# Substitutions in a minibinder against a Rhizobium ArsR family regulator

The binder covers a largely hydrophobic surface on an ArsR family transcriptional regulator from Rhizobium, formed by an N-terminal helix, a helix near the C-terminus and their adjoining loops. All structures and binding changes described here are computational predictions, not experimental observations.

Target sequence: MLGDDGELAAYFSALANAHRLAVLRTLAEGEICVRELALRIGLGRSALSQHLNILRRHQLVKQRREAQTTYFSLSGSRSDKALLLVNTILFPYGVQLSMFGFSDVTRDGV

Starting binder, 88 residues: DEEDENEVIDVEVEVDGKTFTLKGNKNPEYNKLLIKLFPFFYRAAKSEELLKLLGMTPEEAKELAEKLMKGDKKAFEEAKKKILEFIQ

Structure prediction before any mutation:
């Protein structure tokens, strides 16, 4: 089992990806099927599936299947707190235009 | 080396346009967490939303950030617990 340091490191790594953050922000608008989500993020289904598996492992998204269609949604409180944490740690200040594929260049000197 | 984790090594971070020197050590995993924990609580002290979710006063978050900067090991463990509880 991972210790507290390992658990935090894995959690931070799960959030340190522009595509995964874009997925979370897109799902904040509501539940969406995987096909439409892939179109909005601009990823192939395989690449999106890999990101969704990482997010699901950290309980940041939920999966629902209906016949041939798979839907994803935010987990709720846990995903909301993840986005707050990202804003606080990964973008400690500076101008951030969008999490949807815009640059995350900041004025903090990173 | 028997003193790698006990030797204080200065680690710099920039938060809100200010540079802070944190008392880290030779353990890179400690330092990687420290450079995330300090900015989190430093900024949390100025955010009503974060303080409410953390169950902290501004003074408590500020004190925790100051202790992290000084290499306080109890503060490091407390900060980890706070974030682990926060993300549940």
């Amino acid at each position: 089992m991972l210790g507290d340091d390992g658990e935090l490191a894995a959690y931070f790594s799960a959030l340190a990806n522009a595509h995964r953050l874009a997925v979370l922000r897109t799902l904040a608008e509501g539940e969406i099927c995987v096909r439409e989500l892939a179109l909005r993020i601009g990823l192939g289904r395989s690449a999106l599936s890999q990101h969704l598996n990482i997010l699901r492992r950290h309980q940041l998204v939920k999966q629902r299947r209906e016949a041939q269609t798979t839907y994803f949604s935010l987990s709720g409180s846990r995903s909301d707190k993840a986005l707050l944490l990202v804003n606080t740690i990964l973008f400690p200040y500076g101008v951030q235009l969008s999490m949807f594929g815009f640059s995350d260049v900041t004025r903090d000197g990173v | 080396d028997e003193e790698d984790e006990n030797e204080v090594i200065d680690v710099e971070v920039e938060v809100d346009g200010k540079t802070f020197t944190l008392k880290g050590n030779k353990n890179p995993e400690y330092n990687k967490l420290l450079i995330k924990l300090f900015p989190f609580f430093y900024r949390a002290a100025k955010s009503e939303e974060l303080l409410k979710l953390l169950g902290m006063t501004p003074e408590e978050a500020k004190e925790l950030a100051e202790k992290l900067m000084k290499g306080d090991k109890k503060a490091f463990e407390e900060a980890k617990k706070k974030i682990l509880e926060f993300i549940q």

Binder helix 1 lies against target Phe12, Leu85, Thr88 and Ile89, while helix 2 meets target Leu84. Helix 4 covers target Leu8 and Tyr11 and reaches the target's acidic Asp4 and Asp5 and basic Arg78 and Lys81. Each mutant is compared with the working design, the best so far.

## 1. F40Y

Adding F40Y to the binder should make binding weaker. In helix 1, binder Phe40 rests against target Leu85, Thr88 and Ile89. A hydroxyl may be hard to accommodate in this mostly nonpolar patch, but the mutant cannot be placed reliably on the target, so its contacts are unknown.

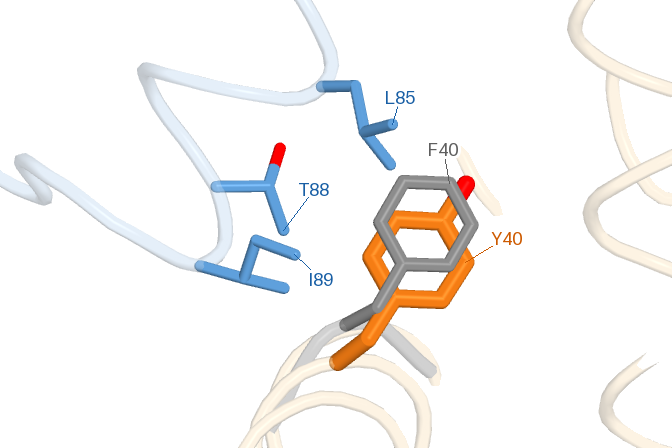
F40Y is shown with target Leu85, Thr88 and Ile89, with the old side chain gray, the new one orange and target residues blue. Only one of the repeated predictions is pictured each time, with dashes for its possible hydrogen bonds; the text counts only contacts that most of the models share.

## 2. E14G

For the E14G mutant, predicted affinity holds steady. Binder Glu14, in strand 1, only grazes target Tyr93, and glycine makes no lasting contact. Binder Lys36 also loses target Ile89, apparently at little cost. The working design is unchanged.

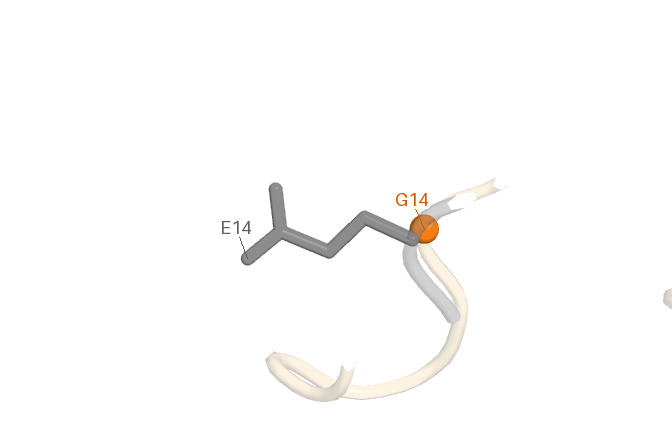
E14G is shown with the old binder overlaid on the new pose and no target residue near enough to draw.

## 3. R43K

For binding to the target, R43K is predicted to be inconsequential. Binder Arg43, in helix 1, contacts target Thr88 and Pro92, whereas lysine keeps only Thr88 as the binder shifts. Another long side chain seems to suffice, but it offers no gain and arginine stays.

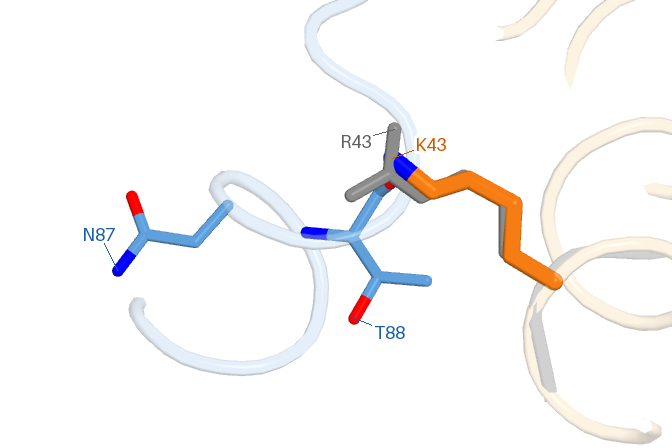
R43K is shown near target Asn87 and Thr88, with the old binder overlaid on the new pose.

## 4. I83S

If I83S is made, the working design is expected to remain the better binder. Both residues at this helix 4 position touch target Leu8, but serine offers less nonpolar surface, which may explain the decline. The binder also moves: its Arg43 gains packing and a hydrogen bond with target Ile89, while its Lys36 and Phe40 lose target Ile89 and Thr88, respectively.

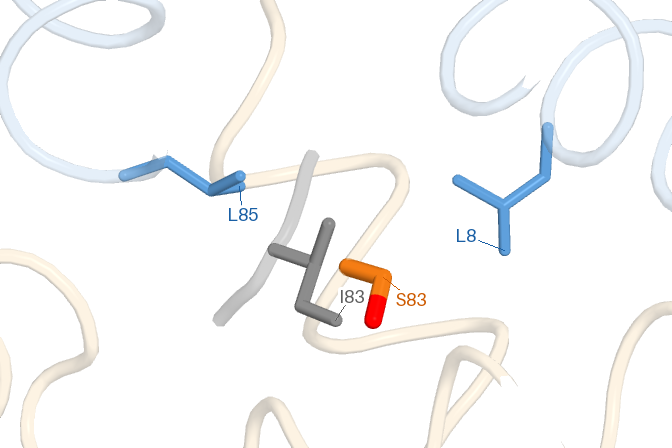
I83S is shown with target Leu8 and Leu85.

## 5. F40V

Introducing F40V should weaken binding. Binder Phe40 spans target Leu85, Thr88 and Ile89, but valine reaches only the last. In the shifted complex, binder Lys36 loses target Ile89 and binder Arg43 gains a hydrogen bond to that residue's backbone. Together with F40Y, this suggests that the site needs both bulk and nonpolar character.

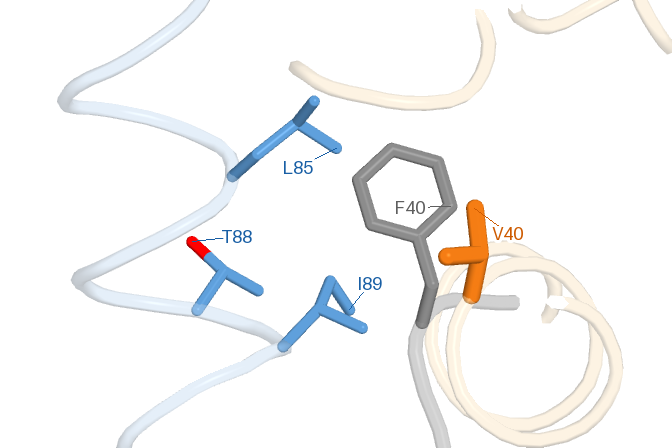
F40V is shown with target Leu85, Thr88 and Ile89.

## 6. E49K

For the E49K mutant, computed affinity improves. Glutamate and lysine at this helix 2 position both lie against target Leu84, so the contacts do not explain the gain. A positive charge may be better suited to a target helix that carries Arg78 and Lys81. E49K is carried forward.

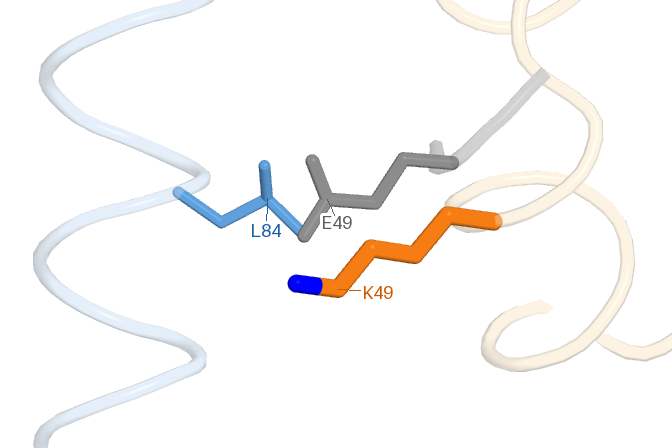
E49K is shown with target Leu84.

## 7. K36P

For target binding, K36P is predicted to be beneficial. Binder Lys36, in helix 1, contacts target Phe12 and Ile89, and proline keeps only Phe12. As the binder repositions, its Leu33 reaches target Ala9, its Pro39 meets target Val95, and its Arg43 hydrogen-bonds to the target Ile89 backbone. Binder Gln88 loses a backbone hydrogen bond to target Arg78.

Proline often disrupts helices, but here its compact, rigid ring may help the helix sit more favorably. K36P joins E49K in the working design.

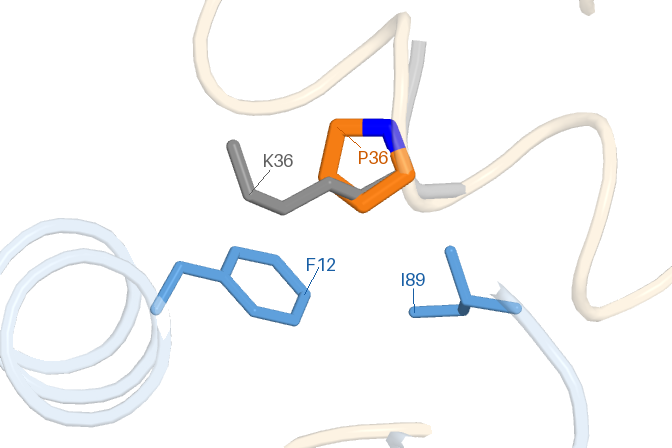
K36P is shown with target Phe12 and Ile89, with the old binder overlaid on the new pose.

## 8. I87W

If I87W is made, the working design is expected to remain by far the better binder. Binder Ile87, in helix 4, touches target Tyr11 and hydrogen-bonds through its backbone to target Arg78. Tryptophan contacts target Tyr11, Leu60 and Arg78 but loses that bond, possibly because its bulk displaces the helix end.

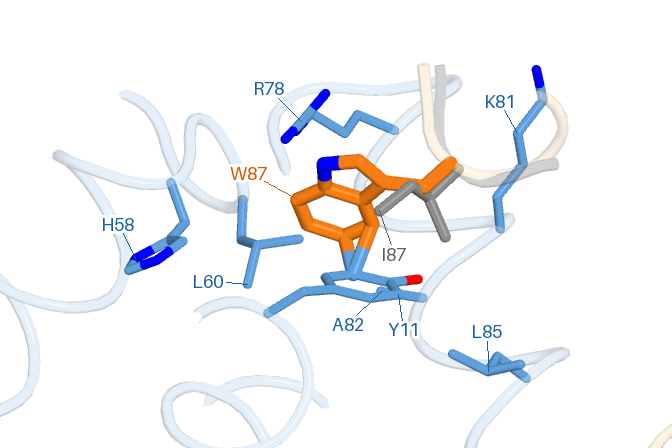
I87W is shown among target residues including Tyr11, Leu60 and Arg78.

## 9. E14Y

Adding E14Y should leave binding about the same. Like glutamate, tyrosine at this strand position merely brushes target Gly94 and Val95. Binder Asp16 gains a backbone hydrogen bond with target Tyr93, while binder Arg43 loses its bond to target Ile89. The position again appears peripheral, and glutamate stays.

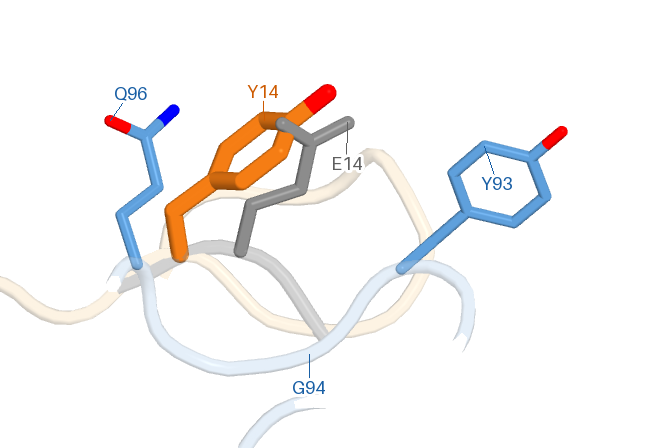
E14Y is shown with target Tyr93, Gly94 and Gln96.

## 10. L50S

For the L50S mutant, modelled affinity declines sharply. Binder Leu50, in helix 2, fits against target Leu84 and Thr88, which the small, polar serine scarcely reaches. Binder Arg43 also loses hydrogen bonds to target Ile89 and Phe91, and binder Ile83 leaves target Leu85. Leucine probably serves as a hydrophobic anchor, and it is retained.

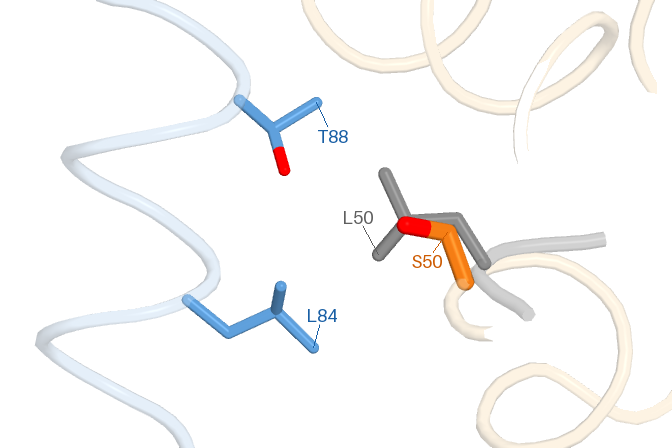
L50S is shown with target Leu84 and Thr88.

## 11. R43M

For binding to the target, R43M is computed to make little difference. Binder Arg43 hydrogen-bonds to the backbone of target Thr88, Ile89 and Phe91, whereas methionine preserves only the packing against Thr88. The binder shifts, its Lys32 meeting target Phe102 and its Glu77 moving away from the like-charged target Asp5, though contacts with target Val95 and Leu85 are lost. These changes may cancel, or the hydrogen bonds may contribute little. Arginine stays.

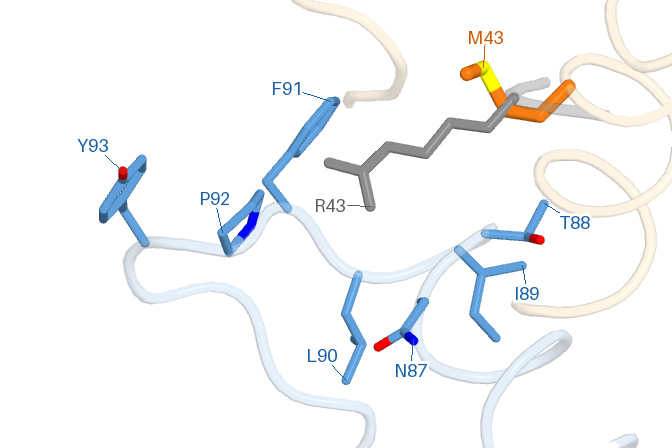
R43M is shown with target Asn87 through Tyr93.

## 12. I83Y

If I83Y goes ahead, the mutant is expected to bind far more weakly than the working design. Binder Ile83 contacts target Leu8 and Leu85, and tyrosine adds target Phe12 and Tyr11, hydrogen-bonding to the latter. However, the binder shifts, and its Pro39, Phe40 and Arg43 lose contacts with target Val95, Thr88 and Ile89, respectively. The ring may act as a wedge, gaining local contacts at the expense of helix 1.

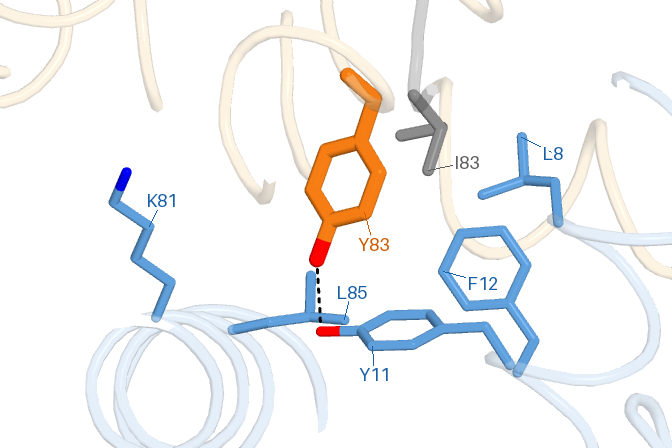
I83Y is shown with target Leu8, Tyr11, Phe12, Lys81 and Leu85.

## 13. I87F

Introducing I87F should make binding much weaker. Phenylalanine settles against target Ala82 and Leu85, giving up isoleucine's contact with target Tyr11 and backbone hydrogen bond to target Arg78. The shifted binder also loses helix 1 contacts with target Val95 and Ile89. Both aromatic substitutions here suggest that there is little room for a ring.

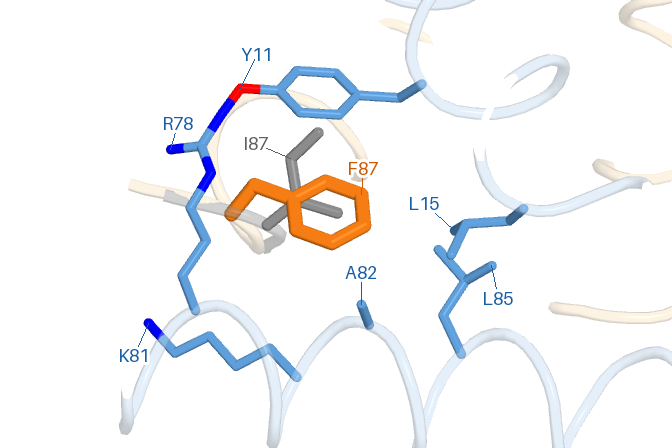
I87F is shown among target residues including Tyr11, Arg78, Ala82 and Leu85.

## 14. E29Q

For the E29Q mutant, predicted affinity is essentially unchanged. Binder Glu29, in helix 1, has marginal contact with target Ala9, and glutamine has none that persists. Binder Arg43 loses its hydrogen bond to target Ile89. The charge at this edge seems unimportant, and the substitution is not kept.

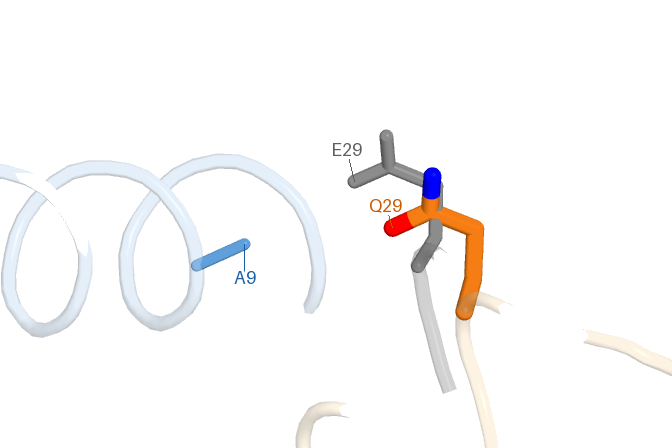
E29Q is shown with target Ala9.

## 15. L84R

For target binding, L84R is predicted to be beneficial. Binder Leu84, in helix 4, lies against target Glu7 and Leu8. Arginine instead rests against target Asp4, hydrogen-bonds to its backbone and forms a salt bridge with target Asp5. Binder Asp16 also gains a backbone hydrogen bond with target Tyr93. A long, positive side chain plausibly suits this acidic patch better than leucine does. L84R is carried forward.

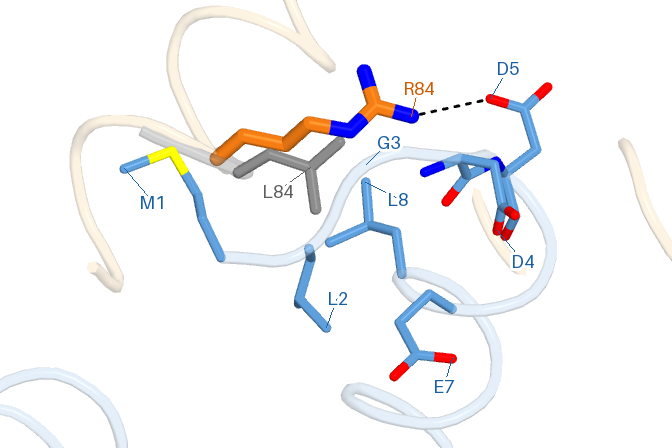
L84R is shown among N-terminal target residues including Asp4, Asp5, Glu7 and Leu8.

## 16. L37Y

If L37Y is made, the working design is expected to remain much the stronger binder. Binder Leu37, in helix 1, only skims target Phe12, whereas tyrosine presses against it. Binder Pro36 gains target Ile89 and binder Ile83 gains target Phe12, but binder Asp16, Leu33 and Pro39 lose contacts with target Tyr93, Asp5 and Val95, respectively. Extra central bulk may loosen the edges of the interface.

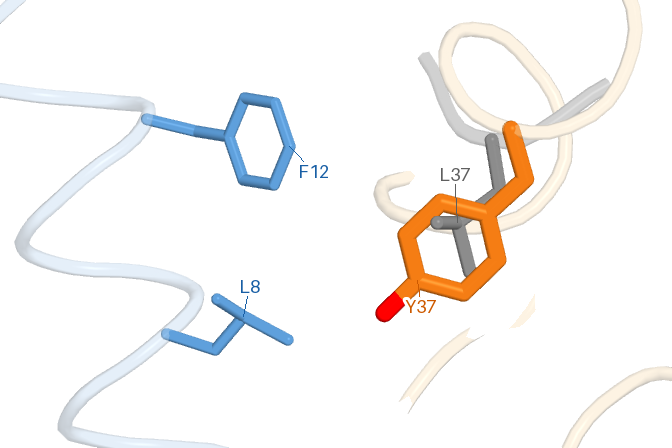
L37Y is shown with target Leu8 and Phe12.

## Final design and target preferences

The best design combines E49K, K36P and L84R. It is predicted to bind far better than the starting binder, with a confidently modelled interface.

Final sequence: DEEDENEVIDVEVEVDGKTFTLKGNKNPEYNKLLIPLFPFFYRAAKSEKLLKLLGMTPEEAKELAEKLMKGDKKAFEEAKKKIREFIQ

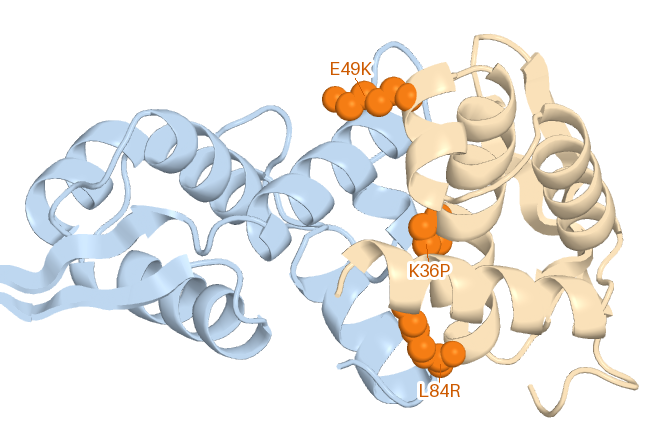
The final complex is shown with the target pale blue, the binder pale orange and the side chains changed by K36P, E49K and L84R as orange spheres.

The predictions favor a closely fitted hydrophobic center: binder Phe40 against target Leu85, Thr88 and Ile89, binder Leu50 against target Leu84 and Thr88, and medium-sized aliphatic side chains at binder positions 83 and 87, near target Leu8 and Tyr11. Around it, they favor proline at binder position 36 over target Phe12, lysine at binder position 49, and arginine at binder position 84 facing target Asp4 and Asp5. Binder position 43 accepts other long side chains that reach target Thr88, while binder positions 14 and 29 tolerate the substitutions tried.

The predictions disfavor small side chains at binder positions 40, 50 and 83, tyrosine at 37, 40 and 83, and large aromatic rings at 87, even where the added bulk makes new contacts.